# Side-chain mutations in a nanobody against an archaeal lipoate–protein ligase

The nanobody covered a surface of an archaeal lipoate–protein ligase made up of a stretch of strand and loop rich in aromatic residues, the glutamate-rich helix that follows it, and a short neighboring segment. All structures and binding outcomes described here were computed, and no affinity measurement supports them.

The target sequence, possibly a single domain of the enzyme, was: MVNTKVELHNGSIISVQFTGDFFLHPEELIETIESSLIGKRLGDDDLAQTIDHVLQGHNAQLIGASAQDFARVIMEASQ

The starting nanobody was: QVQLVESGGGLVQAGGSLRLSCAASGLSIRDYYMGWFRQAPGKEREFVAAILRSGSTYYADSVKGRFTISRDNSKNTQYLQMNSLKPEDTAVYYCAAQSYGILRGRRYESYWGQGTQVTVSS

Predicted complex (target, then binder):
């Protein structure tokens, strides 16, 4: 289960924090993922691709959740 | 202080079994995501198995069907049962604990053991 607290301004992410039941290595990448989403626009930007790019670019291992799960919870939290 | 101490490693012939233990102190494993990683000489540390707080388990493809992760919250210990061992399983095995819920006023927590050597001879 992934949870998020997201703040938006005119449909753009100004802050996001992920919590929940998942394993990430290197673990500090959670902050890099959150930073990569700042400035992205809901509906216009591919949030899952943004997250996946960070994971692949750092050869990261994410267990128990997917980039799609992270993107989905942002979209759900915006409703 | 948080400590994770692995034990149960050693030398075993191919096809054999070992059970690794990871005893924790300074934290309650029930509140953490627990896992095992391994590192062979000259290679990057790779994921082996994880057990989440929900009880869901995950395995690397190379160990599925042969390895079983479990936890005993009353003993504050997690285990990795390794069956049908292969020479390719030779590595130092590390216990890991993570939390992405704020438990100690931190954004996240991550702890690693010192590792236990597993050597599988042909």

Residues are numbered sequentially along each chain, not by an antibody scheme. At the outset, the binder's CDR1 and CDR2 met the target around D21, CDR3 reached from Q17 to E34, and the framework touched F23, H25, E27, N59 and I63. Each mutant was made from, and compared with, the best design so far, called the incumbent. Its mutations were carried forward only if it displaced that design.

## Y108→N

Y108, in the binder's CDR3, lay against E27, E28 and I30 of the target helix. The predicted effect of Y108→N was to reduce binding. The mutant could not be placed reliably on the target, perhaps because a small amide cannot cover the helix as an aromatic ring does.

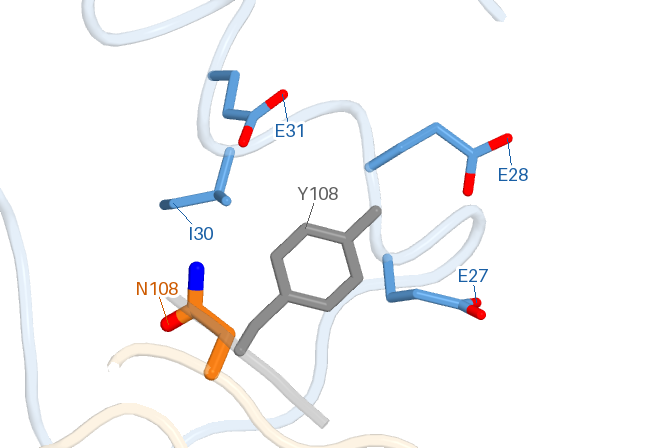
Y108→N beside target E27, E28, I30 and E31, with the old side chain in gray, the new one in orange and target residues in blue. Each close-up shows one of several predicted models, with close polar atoms joined by dashes; the text goes by what most predictions agree on, which may be fewer bonds.

## Y58→I

In CDR2, Y58 rested on target I63 and G64. With Y58→I introduced, the computed affinity held steady. Isoleucine kept I63 but not G64, and binder F37 and R107 lost touch with target H25 and I30, respectively. A nonpolar contact with I63 apparently sufficed here.

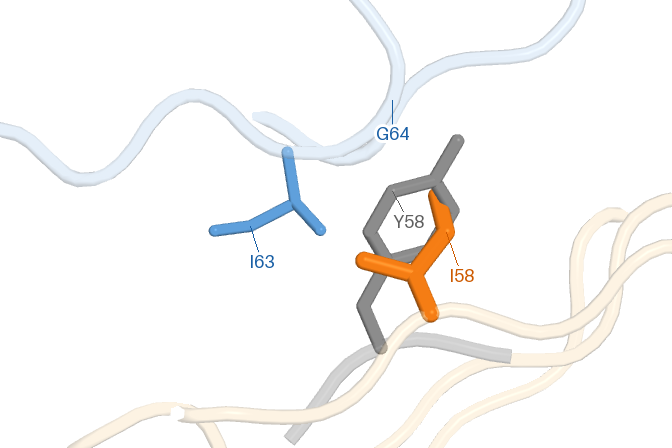
Y58→I with target I63 and G64.

## Q98→F and Y100→A

Both CDR3 residues hydrogen-bonded to the backbone of target L24. Q98 also touched F23, while Y100 lay against F22, L24 and I30 and bonded to the E27 backbone. With both mutations in place, the target was predicted to be engaged worse than by the incumbent. No dependable pose emerged. Phenylalanine lacks glutamine's hydrogen-bonding amide and alanine fills little space, so either change could have been responsible.

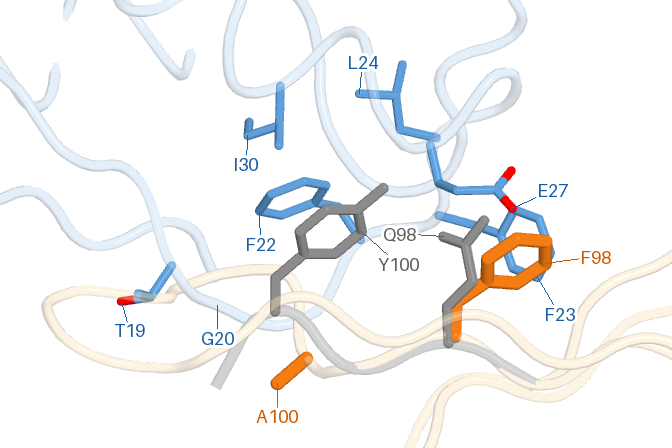
Q98→F and Y100→A, laid onto the earlier design's pose, with target T19, G20, F22, F23, L24, E27 and I30.

## G35→V and R53→T

G35 in CDR1 only grazed target F23, and R53 in CDR2 hydrogen-bonded through its backbone to target D21. For the binder carrying both mutations, predicted association was on par with the incumbent. Valine settled against F23, and threonine kept the backbone bond while adding a second bond and close contact with D21. Binder W112 lost its bond to target E27, so gains and losses may have canceled.

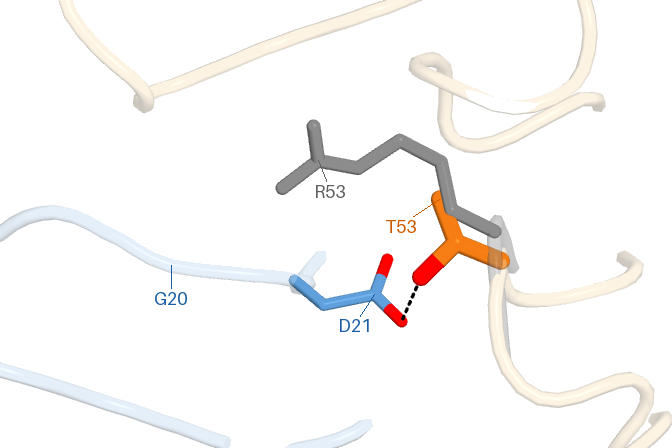
R53→T with target G20 and D21.

## L52→V

The CDR2 residue L52 leaned on target D21. Shortening it to valine was predicted to make no real difference to binding. V52 still reached D21, suggesting that leucine's extra carbon contributed little.

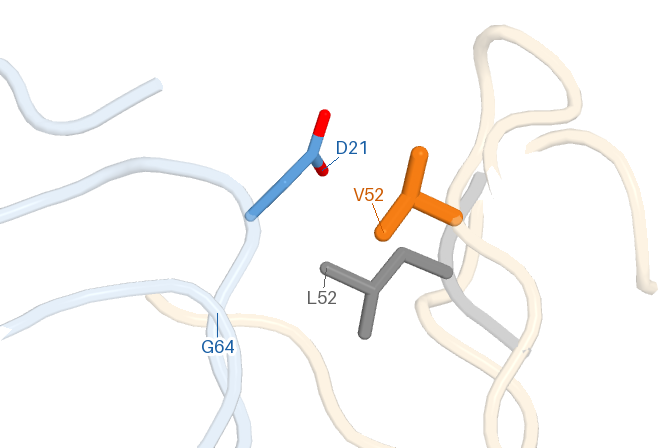
L52→V with target D21 and G64.

## Y108→W

This mutant enlarged the CDR3 ring that covered target E27, E28 and I30. With Y108→W introduced, the modelled affinity stayed about level. Tryptophan retained those neighbors and also touched and hydrogen-bonded to E31, while binder Q98 gained contact with target E27. Set beside the asparagine result, this suggested that an aromatic face mattered, although a larger one earned nothing more.

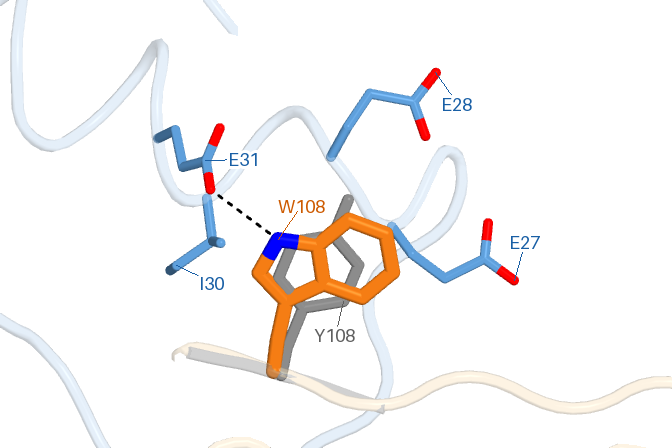
Y108→W with target E27, E28, I30 and E31.

## R107→H and Y108→K

R107 in CDR3 touched target Q17 and I30, hydrogen-bonded to the F18 backbone and formed a salt bridge with E34, while Y108 covered the helix beside it. The double mutant was expected to engage the target less well than the incumbent. Its position on the target was uncertain. Lysine's charge might seem suited to an acidic helix, but the pair gave up both the ring and arginine's long reach, and the two losses could not be separated.

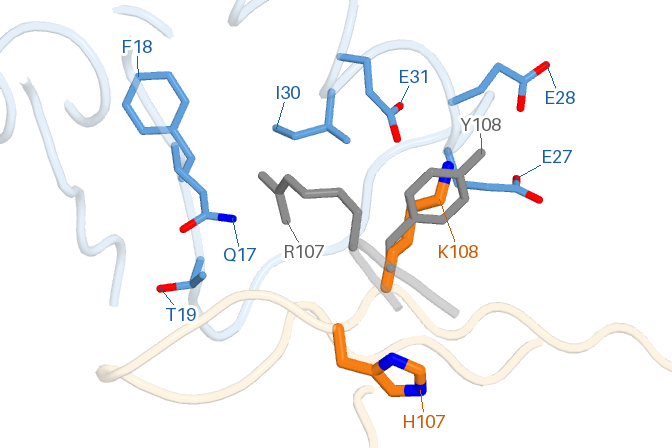
R107→H and Y108→K with target Q17, F18, T19, E27, E28, I30 and E31.

## Y100→I and I102→E

In CDR3, Y100 contacted target F22, L24 and I30 and bonded to the backbone of L24 and E27, whereas I102 had no lasting partner. With both mutations, predicted association was favored over the incumbent, and this mutant took its place.

I100 kept the three hydrophobic contacts without the hydrogen bonds, and E102 merely brushed target Q17. Binder R53 gained a bond to the target's G20 backbone, while F37 lost target H25 and W112 its bond to target E27. A branched nonpolar side chain plausibly suited the hydrophobic patch, but neither mutation was tested alone.

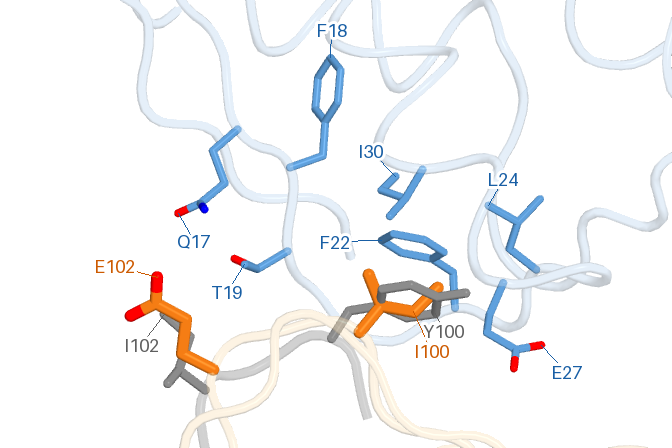
Y100→I and I102→E with target Q17, F18, T19, F22, L24, E27 and I30.

## I100→M and R107→Y

In the new incumbent, I100 sat against target F22, L24 and I30, and R107 touched Q17, I30 and E31 while bonding to F18 and E34. The prediction for this pair was weaker binding. Methionine traded I30 for E27, and tyrosine found no stable partner. New contacts from binder E44 to target N59 and binder E102 to target T19 evidently did not compensate. Losing the salt bridge was one likely cost.

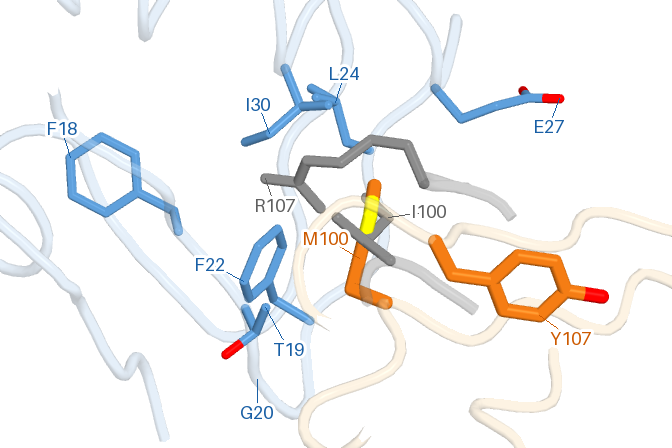
I100→M and R107→Y with target F18, T19, G20, F22, L24, E27 and I30.

## R30→S

The binder's R30, in CDR1, made no persistent contact with the target. After R30→S, the predicted affinity was essentially unchanged. Serine also stayed clear, consistent with a position outside the interface.

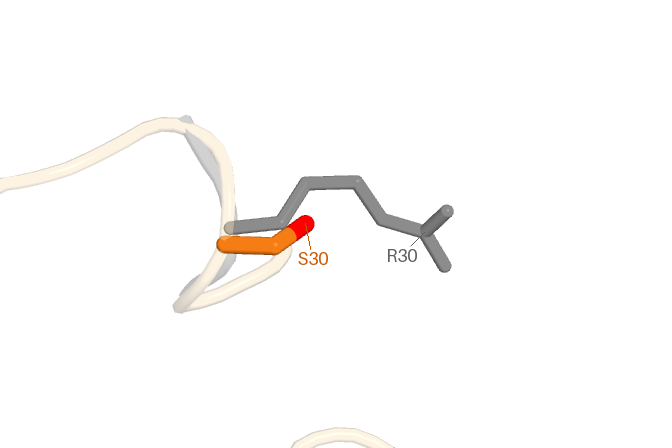
R30→S, with no target residue near enough to be drawn.

## I100→M and R107→M

Methionine here replaced both I100, on the target's hydrophobic patch, and R107, which linked target F18 and E34. In the model, the target was engaged worse than by the incumbent. M100 again exchanged I30 for E27, M107 held no contact, and binder R53 lost its bond to target G20. Length without charge seemed a poor substitute for arginine, though the shared I100→M could also explain both this result and that of the R107→Y pair.

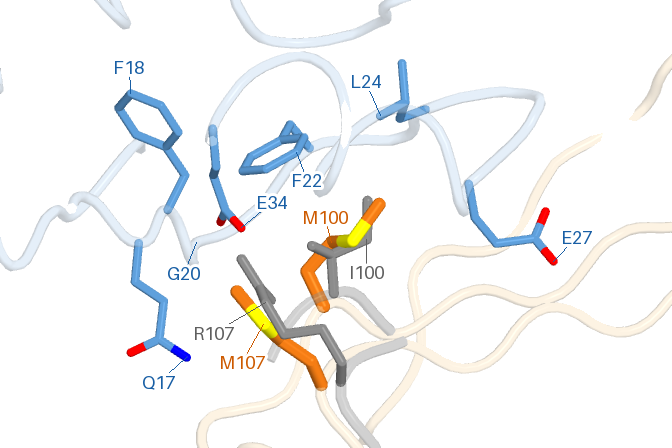
I100→M and R107→M with target Q17, F18, G20, F22, L24, E27 and E34.

## I100→T

This mutant changed only I100, the binder residue spanning target F22, L24 and I30. With threonine there, computed association was disfavored relative to the incumbent. Only the F22 contact survived. Threonine is branched like isoleucine but smaller and polar, so the patch probably needed nonpolar bulk as well as shape.

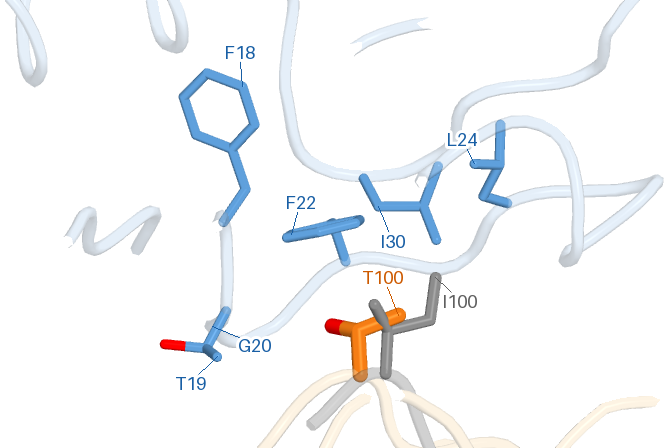
I100→T with target F18, T19, G20, F22, L24 and I30.

## Y33→M

Y33 in CDR1 lay along target G20, D21, F22 and F23 and hydrogen-bonded to the G20 backbone. Y33→M was predicted to enhance binding greatly, and the mutant became the incumbent. Methionine touched only F22 and F23, and binder F37 regained target H25. A flexible, nonpolar chain may have fitted the two phenylalanines better than a rigid ring, although the contacts alone did not explain so large a gain.

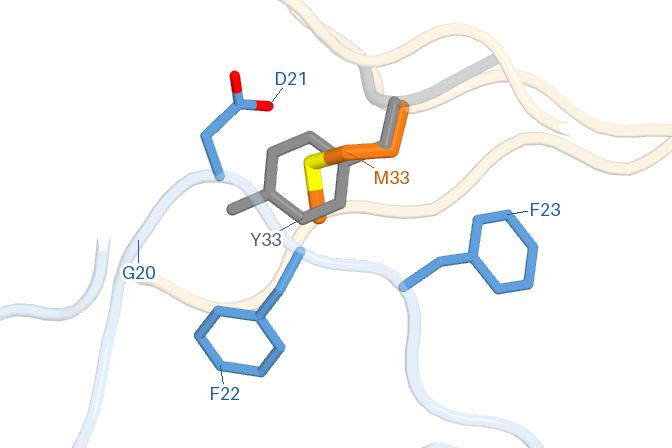
Y33→M with target G20, D21, F22 and F23.

## R53→Y and G101→S

By this stage, binder R53 had a salt bridge and a backbone hydrogen bond to target D21, plus a bond to the G20 backbone. G101 in CDR3 skimmed target T19. With both mutations introduced, the predicted affinity fell.

Tyrosine lay against G20 and D21 but kept only the backbone bond to D21, and serine still skimmed T19. Binder M33 gained target D21, while Y108 lost target I30. Uncharged threonine had been tolerated at position 53 in an earlier background, so tyrosine's bulk or the loss of glycine's flexibility may have mattered as much as the salt bridge.

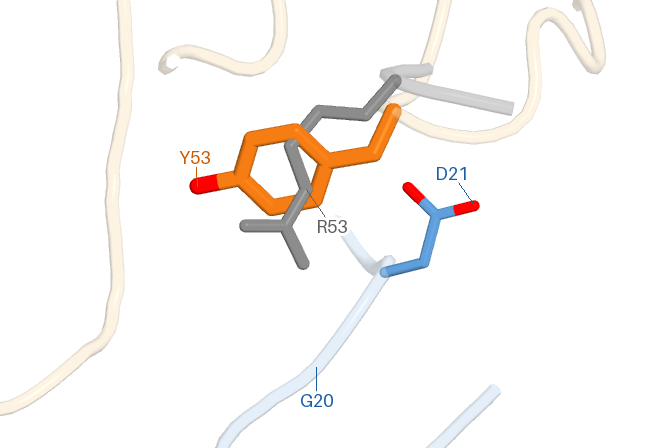
R53→Y with target G20 and D21.

## S99→N

Although flanked by interface residues in CDR3, S99 had no regular contact with the target. With S99→N in place, the target was predicted to be engaged about as well as by the incumbent. Asparagine found no partner either, probably because this side chain faced away.

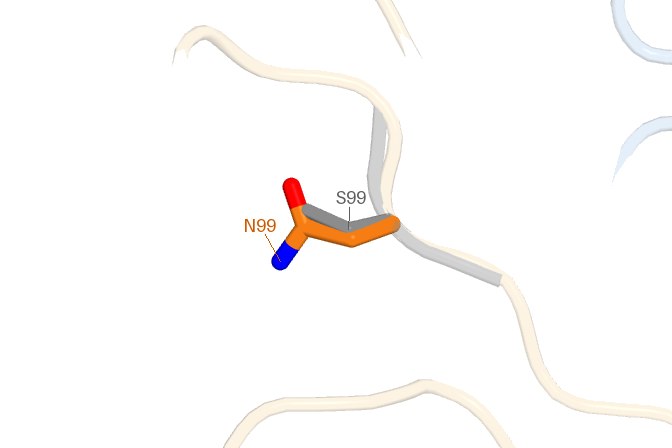
S99→N, with no target residue in drawing range.

## R104→G

R104 was another CDR3 residue without a consistent target partner. For the glycine mutant, modelled association matched that of the incumbent. G104 likewise stayed off the target, and binder Y108 lost target I30 without evident cost. This arginine's charge appeared dispensable.

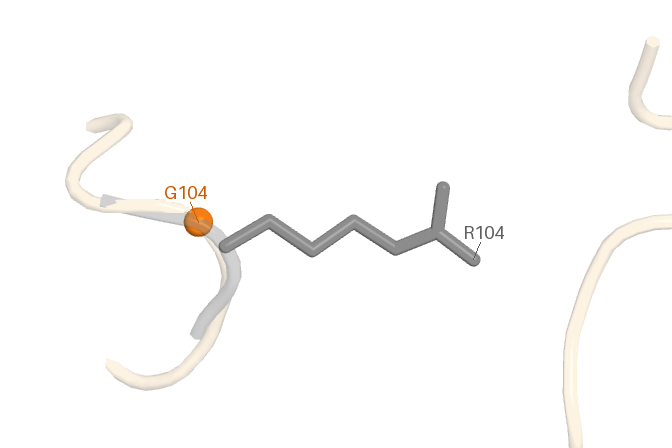
R104→G, with no target residue close enough to show.

## E109→S

E109 lay between two helix-binding CDR3 residues but did not itself hold on to the target. E109→S was predicted to leave binding much as it was. Serine gained no contact, and binder R107 lost target I30. Removing a negative charge apparently offered little at a position not facing the acidic helix.

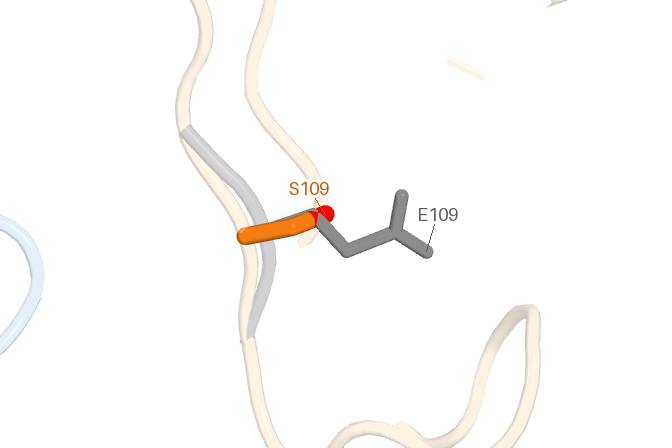
E109→S, with no target residue nearby to draw.

## The final design and the target's preferences

The best design carried Y33→M, Y100→I and I102→E. It had a confidently modelled interface and was predicted to bind far better than the starting nanobody.

Its sequence was: QVQLVESGGGLVQAGGSLRLSCAASGLSIRDYMMGWFRQAPGKEREFVAAILRSGSTYYADSVKGRFTISRDNSKNTQYLQMNSLKPEDTAVYYCAAQSIGELRGRRYESYWGQGTQVTVSS

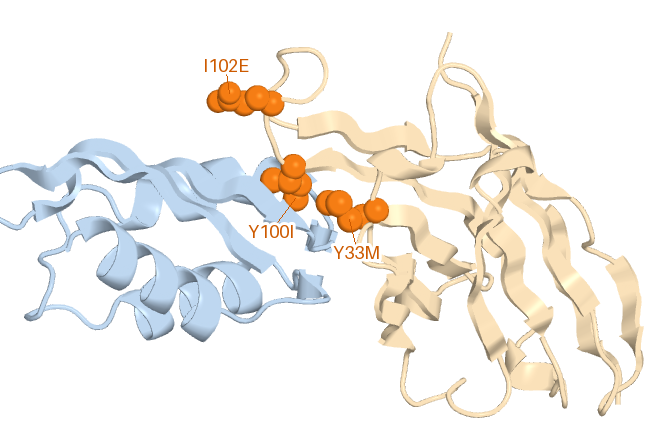
The whole final complex, with the target in pale blue, the binder in pale orange and side chains differing from the start as orange spheres.

The predictions favored nonpolar side chains over the target's hydrophobic center: methionine at binder position 33 against F22 and F23, and isoleucine at 100 across F22, L24 and I30. Along the helix, they favored tyrosine or tryptophan at 108 and, on evidence from double mutants only, arginine at 107 to reach target F18 and E34. The best design also kept hydrogen bonds from binder Q98 to target L24 and from R53 and S54 to target D21, with framework F37 and F47 covering target F23, H25 and I63.

Binder positions 30, 52, 58, 99, 104 and 109 tolerated the substitutions tried. The predictions argued against small polar residues at 100 or 108, and disfavored every combination that removed R107, Q98 or G101. Additional contacts did not reliably help, and the largest predicted gain came from a side chain that touched less of the target than the one it replaced.